# Mutating an antibody Fv against a DUF4402 domain-containing protein

The target was a DUF4402 domain-containing protein from Gammaproteobacteria.

Target sequence, whose residues carry no prefix: MSIQFSSGLRDHLLISGSFKSALDGGVIRIYAGTMPATANADSSSLTVLCTISLDATGTGLTWGSTVTAGILSKNTAEVWRGLIANTGTATFFRFMAISDTGAASTTDKRVQGTIGLVGADLNFSNVNLVAGDYRVIGSLNVTLPMV

Starting Fv, with heavy (H:) and light (L:) chains each numbered sequentially: VH: QVQLVQSGAEVKKPGSSVKVSCKASGGTLSNHEVSWVRQAPGQGLEWMGWIIASSGAPNYAQKFQGRVIITADESSNTAYMELNSLKSEDTAVYYCAKELVKTLGGSEYYTYIGLGIWGQGTMVTVSS VL: DIVLTQTPLSLPVSLGDQASISCRSSQSRLGGNGYSNVHWYLQKPGQSPKLLIYKVSNRFSGVPDRFSGSGSGTDFTLKISRVEAEDLGVYFCSQLQEPDIITFGAGTKLELK

Computed backbone of the complex, before any changes:
Amino acid sequence: MSIQFSSGLRDHLLISGSFKSALDGGVIRIYAGTMPATANADSSSLTVLCTISLDATGTGLTWGSTVTAGILSKNTAEVWRGLIANTGTATFFRFMAISDTGAASTTDKRVQGTIGLVGADLNFSNVNLVAGDYRVIGSLNVTLPMV
Amino acid sequence: QVQLVQSGAEVKKPGSSVKVSCKASGGTLSNHEVSWVRQAPGQGLEWMGWIIASSGAPNYAQKFQGRVIITADESSNTAYMELNSLKSEDTAVYYCAKELVKTLGGSEYYTYIGLGIWGQGTMVTVSS
Amino acid sequence: DIVLTQTPLSLPVSLGDQASISCRSSQSRLGGNGYSNVHWYLQKPGQSPKLLIYKVSNRFSGVPDRFSGSGSGTDFTLKISRVEAEDLGVYFCSQLQEPDIITFGAGTKLELK
């Protein structure tokens, strides 16, 4: 499974600006349950285990300002973490605007990917999250496919 | 083993500002929350906000938003709290306190233990 | 913000008594015993607060086993099985909520009759 871009993100990239300009200020929502088939699909009825923000403050995250070998990474000056709100098994994530509820949408700008122990879009050392603990995302990379 | 030492007591006039320092020794403030908590005479504890020195992005309690500035200097291992537009009701002891955490799986997953390390407190008296 | 309501505000005791202090949160705190971010602090006269109990029921290092915590949802309790003179002071419950905000209860003064 590879990282998915919502239609709104894809349209932005073709017409309006950069990946960074589309997504800066957003958060990462970590979900339990079955990942929707696309990033457009509704996730609002799924359990959000944890919302990752700047230092767990609710403040939006920024992507790095440099690209190396076609790869954009998280801003290395930021701590991307969240206080786990619900106990559960993490299965996928969305990078999305703070105001985005996860409802079905062709206009919201989203990145969606799998979470797992190995070979996922975002690998965790432990996918079993416990409410009240902290989760940190140390790295997250995206690229536009060359082919 | 980590100790927090705060700056000395201050007497201030209404409308002025105060800046309290909190220096750590025996360990670093980097990558850990340092909270500021105040206590008016005979009253309870009131959380004001926190900062992580390496991040530099503070988080404030709503009551103090706009009047408090929390900063940190990673190189001097010192956190600061500045409270502006002082009023007599700001008379209180101001504490800094450092979070403790326990790692559960590398640096990416940890449990919060609480504010385990406290400074000695700084009395700020606001009187005309 | 989540409001913590402590009862009683003052608790007169004799040495050797059992003491019980309640903390009620305005919103449910997930996780329960050992997991919810509800904590207890003791402030002795003239001292800074000290952490006693973290995550509802876990005793912090050096805290005697006569202190115990319990609770879930909105209701949390600190118990002292046999009060000693060194236990006198003000007890505060606190919580850590998303997005990483701390609040305290008003405190319970444990004092001699």

All structures and outcomes below were computed, and none was checked by measurement.

## The CDR loops facing V136, Y134 and L83

The first mutant changed S to P at position H:107, in CDR-H3, where the serine only grazed V136. It ranked better than the starting design and became the reference, the design on which the next mutant was built and against which it was judged. Proline made no more contact than serine had, but nearby H:Y109 now rested against L129. The ring may have stiffened the loop in a useful shape.

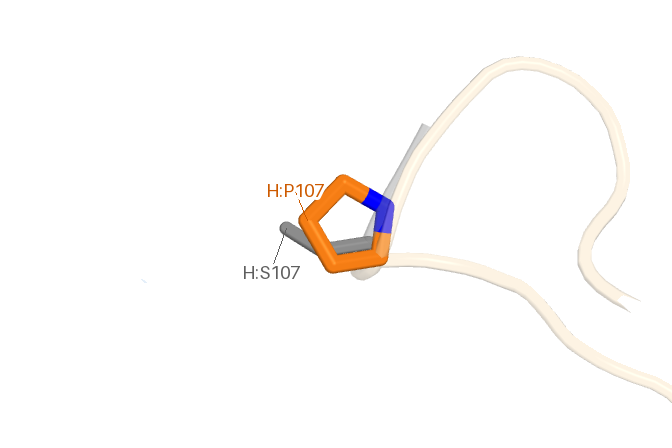
S to P at position H:107, with the old side chain gray and the new one orange; target residues, blue in close-ups, are too distant to appear here. Here and below, any dashes link polar atoms that lie close in one sampled model; some don't hold up in repeat predictions, and the text doesn't count them.

The next mutant combined S to V at position H:54 with L to D at position L:96. The CDR-H2 serine had brushed A77 and V79, and the CDR-L3 leucine had lain against Y134. The pair was predicted to diminish binding greatly and was dropped. Valine stayed at the fringe, while aspartate found no lasting contact and L:N37 lost its hydrogen bond to the G132 backbone. Replacing a hydrophobic contact with a charge was the likelier cause, although the mutations were not separated.

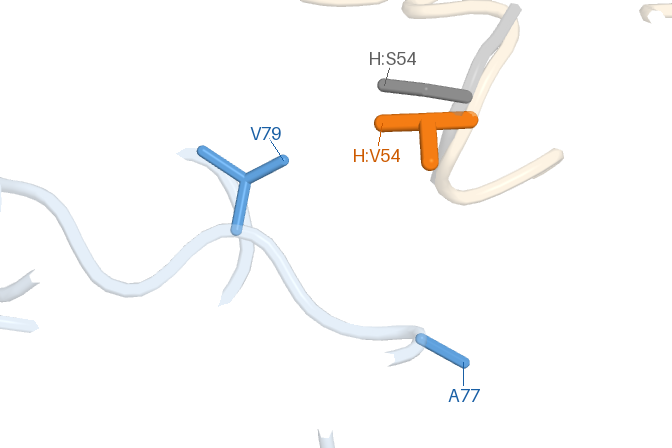
S to V at position H:54, with target residues A77 and V79.

V to I at position L:56, in CDR-L2, came with Q to T at position L:97, in CDR-L3. The valine had no consistent target contact, and the glutamine just reached L83. By the model, this mutant was more likely to bind, and both mutations entered the reference. The contacts were unchanged and did not explain the gain.

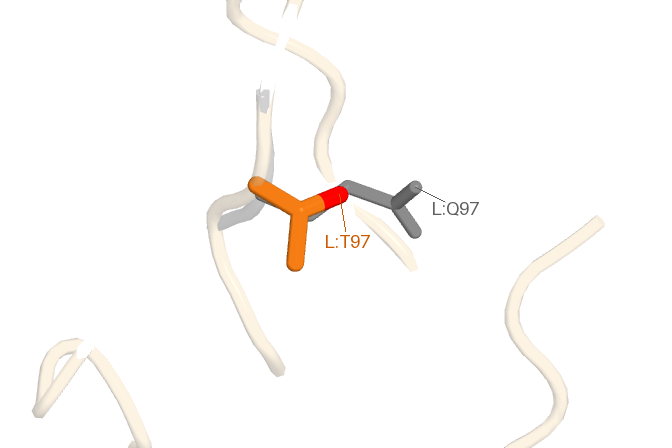
Q to T at position L:97, with no target residue near enough to draw.

P to T at position H:58, in CDR-H2, was paired with G to S at position H:106, in CDR-H3. Neither old residue had engaged the target steadily. The modelled interaction got stronger, and both mutations were carried forward. H:S106 formed a hydrogen bond to S125, while H:T58 skimmed T57. H:A57 settled against D55 as H:W50 and H:S55 let go of it, and H:E108 lost a salt bridge to R135. The new hydrogen bond, the rearranged CDR-H2 contacts or both may have outweighed those losses.

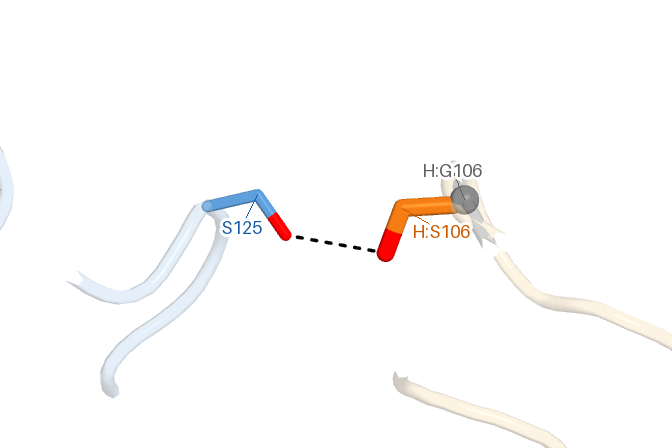
G to S at position H:106, with target residue S125.

## Along the D133 to V136 strand

Y to F at position H:110 was tried with Y to R at position L:35. H:Y110 had paired its backbone with Y134, packed against Y134 and V136, and hydrogen-bonded to R81. L:Y35, in CDR-L1, had no stable contact in the reference. The mutant ranked far worse and was set aside. Phenylalanine preserved the packing and backbone pairing but lost the bond to R81, and the new arginine found no partner. The missing hydroxyl was a plausible cause, though the added charge could have contributed.

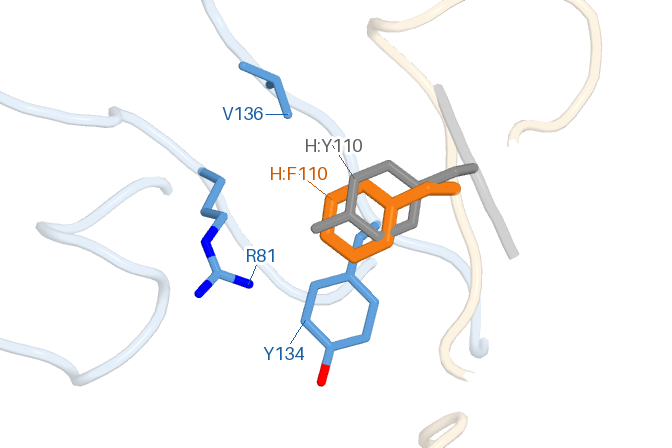
Y to F at position H:110, with target residues R81, Y134 and V136.

L to S at position L:96 was made alone, replacing a leucine that sat against L83 and Y134. It was predicted to be very harmful and was not kept. The model could not place this Fv on the target with confidence, so no new contacts could be read. Together with the earlier aspartate, the result suggested that this patch needed a hydrophobic side chain large enough to cover it.

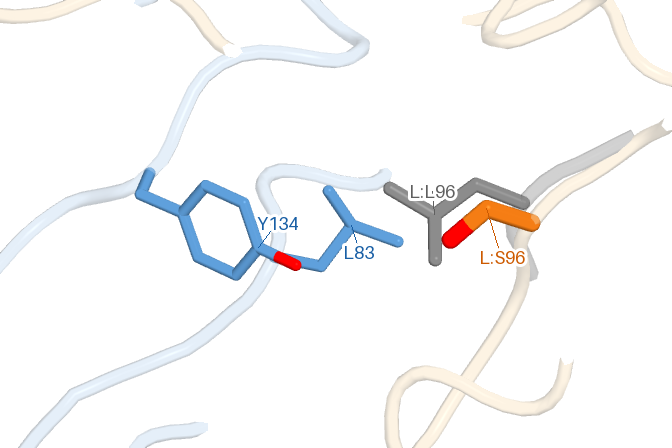
L to S at position L:96, overlaid on the reference pose, with target residues L83 and Y134.

Within CDR-H3, Y to F at position H:109 accompanied Y to M at position H:112. H:Y109 had nestled against I84, L129 and D133, hydrogen-bonding to D133 and the V130 backbone, whereas H:Y112 had hardly met Y134. The modelled interaction became much weaker, and the reference stood. Phenylalanine lost those hydrogen bonds and lay against N126, L129 and R135, while methionine packed against Y134. The hydroxyl of H:Y109 had probably held its ring in place, but the methionine's share of the outcome was unknown.

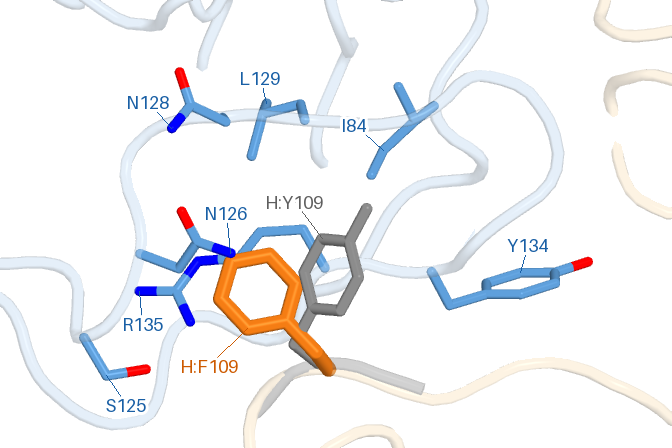
Y to F at position H:109, with target residues including I84, N126, L129 and R135.

Y to K at position H:109 altered only that tyrosine, with its packing around I84 and L129 and its bonds to V130 and D133. The model judged the mutant far less likely to bind, and it was discarded. No reliable arrangement of the complex emerged. Lysine could in principle pair with D133, but a flexible, charged chain was apparently no substitute for a ring tipped with a hydroxyl.

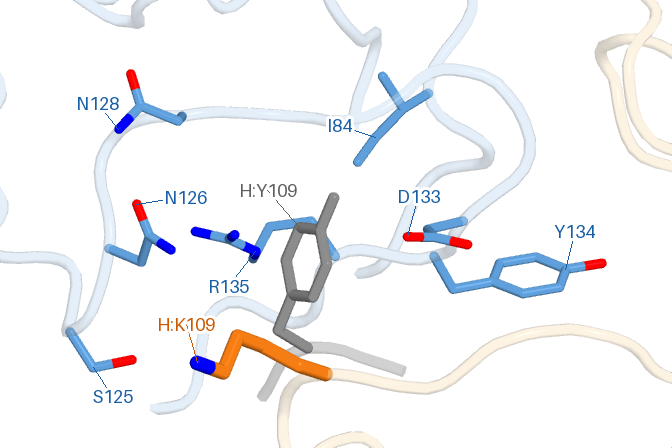
Y to K at position H:109, with target residues including I84, D133, Y134 and R135.

## Around L83, D55 and R81

E to S at position L:98 shortened a CDR-L3 side chain that had leaned on L83. The mutation was predicted to be harmless but offered no gain, so the reference kept glutamate. Serine scarcely reached L83, which suggested that this particular packing contributed little.

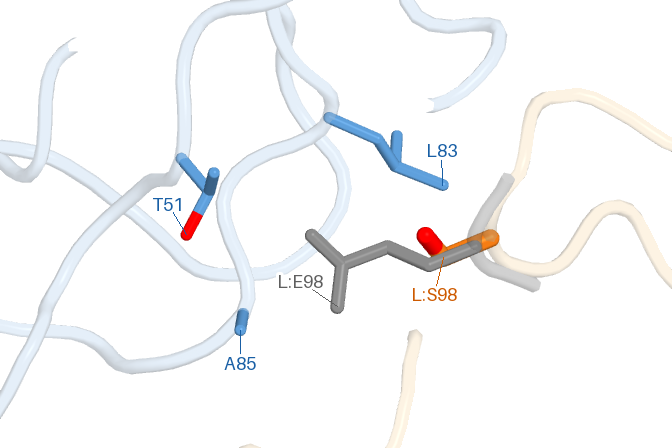
E to S at position L:98, with target residues T51, L83 and A85.

A to S at position H:57 was combined with Y to N at position L:35. The alanine had rested on D55, and the tyrosine had no persistent contact. The mutant ranked about level with the reference and was not adopted. Serine kept the packing and added a hydrogen bond to D55, while asparagine lightly touched G132. The new bond may merely have replaced one with water, yielding little net benefit.

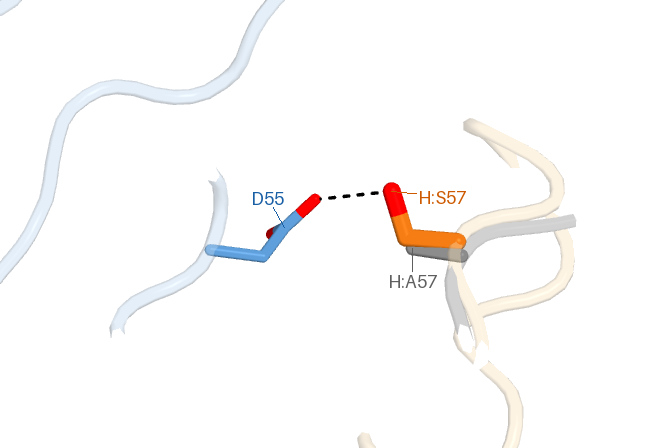
A to S at position H:57, with target residue D55.

E to R at position H:33, in CDR-H1, came with Y to F at position H:110. Both old residues had held R81, the glutamate through a salt bridge and the tyrosine through a hydrogen bond. The pair was predicted to diminish binding sharply and was rejected. H:R33 hydrogen-bonded to Y134 but brought a positive charge close to R81. H:F110 stayed on the strand and packed against R81 without a hydrogen bond. R81 had thus traded polar partners for a repelling neighbour, a likely penalty that could not be divided between the mutations.

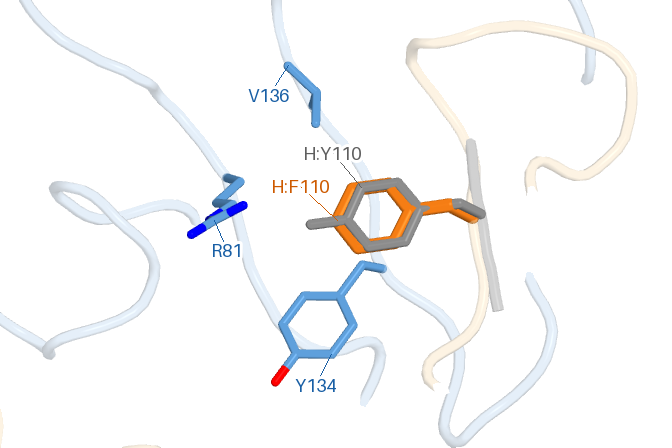
Y to F at position H:110, beside target residues R81, Y134 and V136.

Y to H at position H:110 was joined by P to T at position L:99. The tyrosine had spanned R81, Y134 and V136, and the CDR-L3 proline had lain against T57. This mutant ranked far worse, leaving the reference unchanged. Its placement was too uncertain for contacts to be assigned. The smaller histidine may have failed to span the same surface, or losing proline may have loosened CDR-L3.

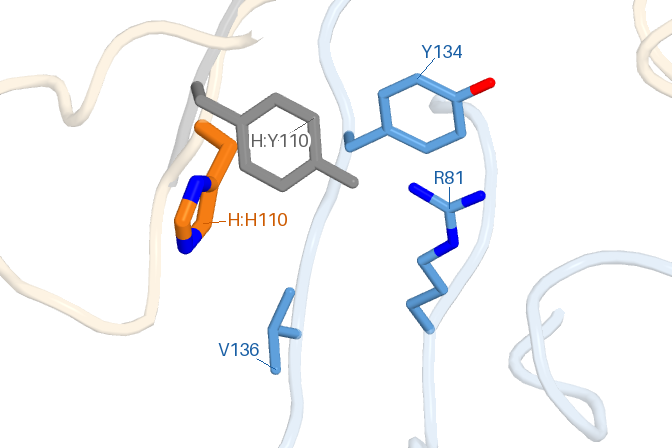
Y to H at position H:110, with target residues R81, Y134 and V136.

## The V130 to G132 turn and neighbouring Y134

Y to T at position H:109 was made with the reversion T to Q at position L:97. The tyrosine had contacted I84, L129, V130 and D133, while L:T97 had only brushed L83. The combination was predicted to be very harmful, and neither mutation was retained. H:T109 hydrogen-bonded to R135 but made none of the tyrosine's contacts, and H:E108 replaced H:S106 as the partner of S125. Glutamine remained marginal at L83. Loss of the ring probably dominated, although the reversion also undid part of an earlier favourable pair.

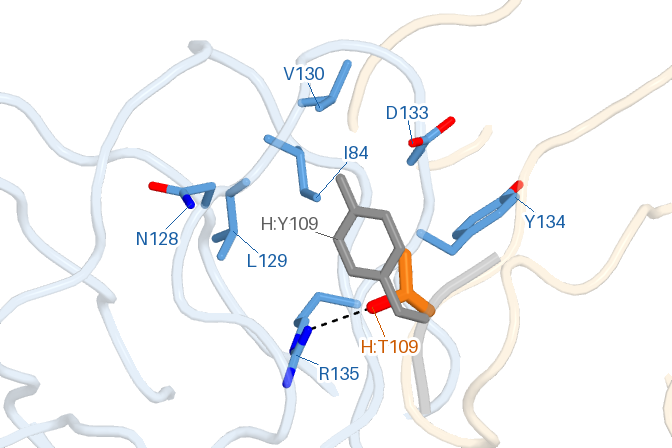
Y to T at position H:109, with target residues including I84, L129, V130, D133 and R135.

N to W at position L:37 enlarged a CDR-L1 residue that had packed against G132 and hydrogen-bonded to its backbone. The modelled interaction got weaker, so asparagine stayed. Tryptophan made similar contacts with A131 instead, and L:K55 also lost its hydrogen bond to G132. Glycine leaves its backbone open to close approach, and the bulky indole probably fitted there less well than a small amide.

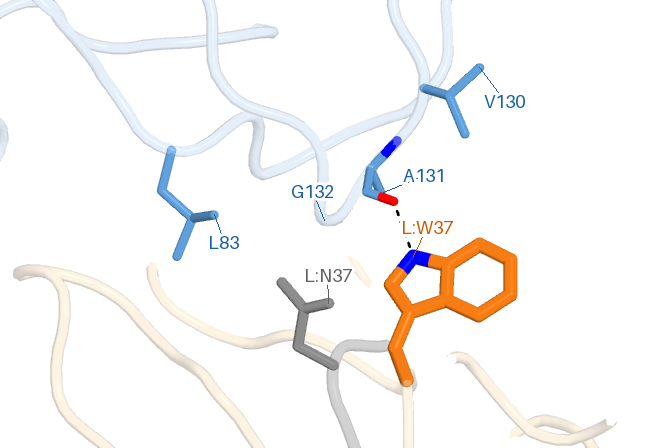
N to W at position L:37, with target residues L83, V130, A131 and G132.

Y to S at position L:35 was paired with D to G at position L:100. The tyrosine had no regular partner, but the CDR-L3 aspartate had formed a salt bridge with R81, hydrogen-bonded to Y134, and packed against A56 and Y134. By the model, the mutant was about as likely to bind as the reference, which was retained. Serine made no lasting contact, and glycine only grazed A56. The contacts did not explain this tolerance, though H:E33 and H:Y110 may have been enough to satisfy R81.

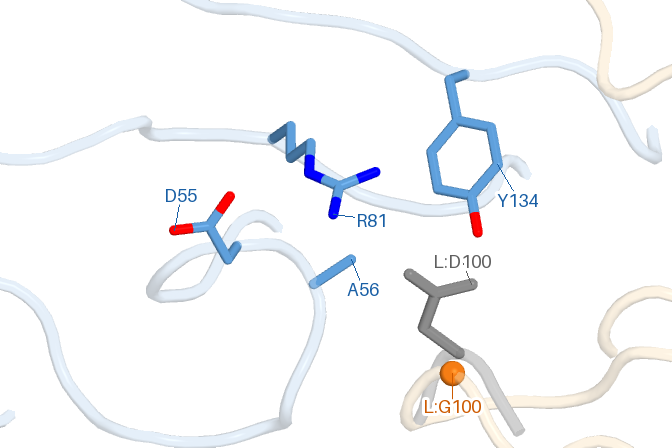
D to G at position L:100, with target residues D55, A56, R81 and Y134.

P to V at position H:107 went with Y to W at position H:109. The proline had just reached V136, and the tyrosine had sat against I84 and L129 while bonding to V130 and D133. The mutant ranked far worse and was dropped. Valine remained peripheral. Tryptophan kept a hydrogen bond to D133 but lost the one to V130, and packed against N126, V130, D133 and R135. H:S106 also released S125. The larger ring seemed unable to take the tyrosine's seat, and removing the proline may have added to the cost.

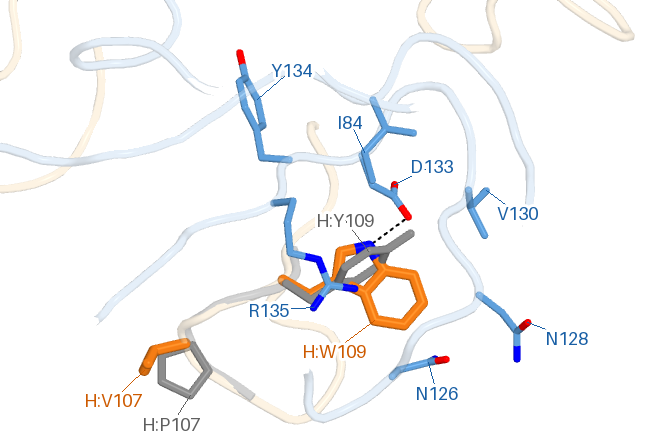
Y to W at position H:109 and P to V at position H:107, with target residues including I84, N126, V130, D133 and R135.

T to L at position H:58 was combined with N to L at position L:37. The threonine had skimmed T57, and the asparagine had hydrogen-bonded to the G132 backbone. The pair was predicted to diminish binding greatly and was not carried forward. H:L58 still hardly met T57, while L:L37 packed against L83 and G132 without the hydrogen bond. H:Y109 lost its hold on I84 and V130, and H:N59 left T57. A nonpolar side chain against the turn's backbone may have disturbed the neighbouring contacts, though H:L58 could have shared the blame.

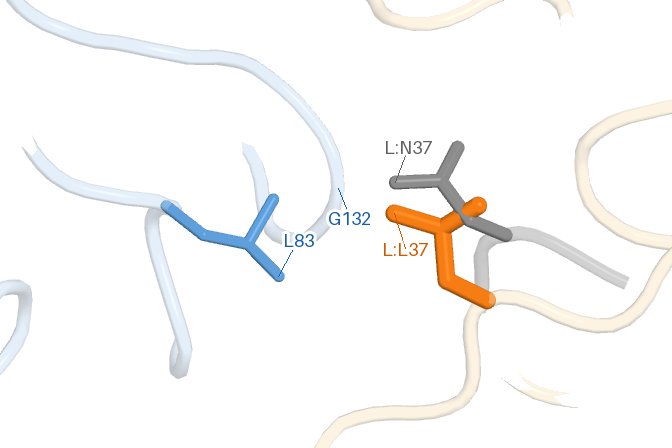
N to L at position L:37, with target residues L83 and G132.

## The whole interface

The best design overall was the fourth mutant. It carried P to T at position H:58, G to S at position H:106, S to P at position H:107, V to I at position L:56 and Q to T at position L:97. It ranked far better than the starting Fv, and its interface was predicted with confidence.

Final sequence: VH: QVQLVQSGAEVKKPGSSVKVSCKASGGTLSNHEVSWVRQAPGQGLEWMGWIIASSGATNYAQKFQGRVIITADESSNTAYMELNSLKSEDTAVYYCAKELVKTLGSPEYYTYIGLGIWGQGTMVTVSS VL: DIVLTQTPLSLPVSLGDQASISCRSSQSRLGGNGYSNVHWYLQKPGQSPKLLIYKISNRFSGVPDRFSGSGSGTDFTLKISRVEAEDLGVYFCSQLTEPDIITFGAGTKLELK

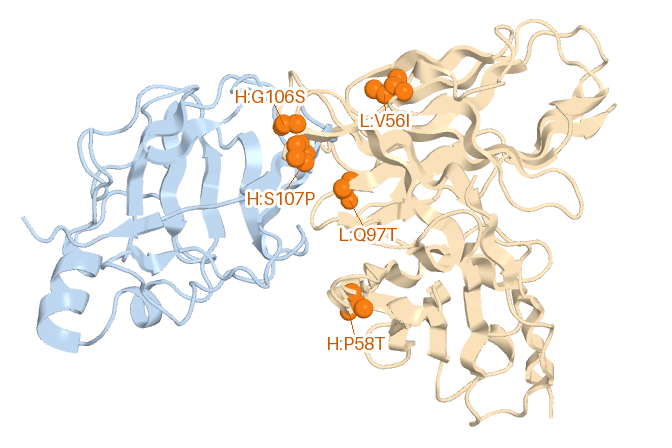
The final complex, with the target pale blue, the binder pale orange and the side chains that differ from the start shown as orange spheres.

The predictions favoured a CDR-H3 lying along the target's strand, with the backbones of H:E108 and H:Y110 paired to V136 and Y134. At H:109 they favoured tyrosine, whose ring and hydroxyl together suited I84, L129, V130 and D133; every mutant with F, K, T or W there ranked far worse. Tyrosine also appeared preferred at H:110, as did an acidic H:33 facing R81, although neither position was mutated alone.

On the light chain, the model favoured hydrophobic leucine at L:96 against L83 and Y134, and small, polar asparagine at L:37 against the G132 backbone. L:K55 and H:T111 contacted D133 but were never varied. L:35, L:98 and L:100 accepted smaller residues with little predicted effect.

The predicted gains came from residues with little or no initial contact, most clearly proline at H:107. The model thus favoured adjusting the periphery while avoiding replacement of H:Y109 or H:Y110, positive charge beside R81, a small polar or acidic residue at L:96, and a bulky or nonpolar one at L:37.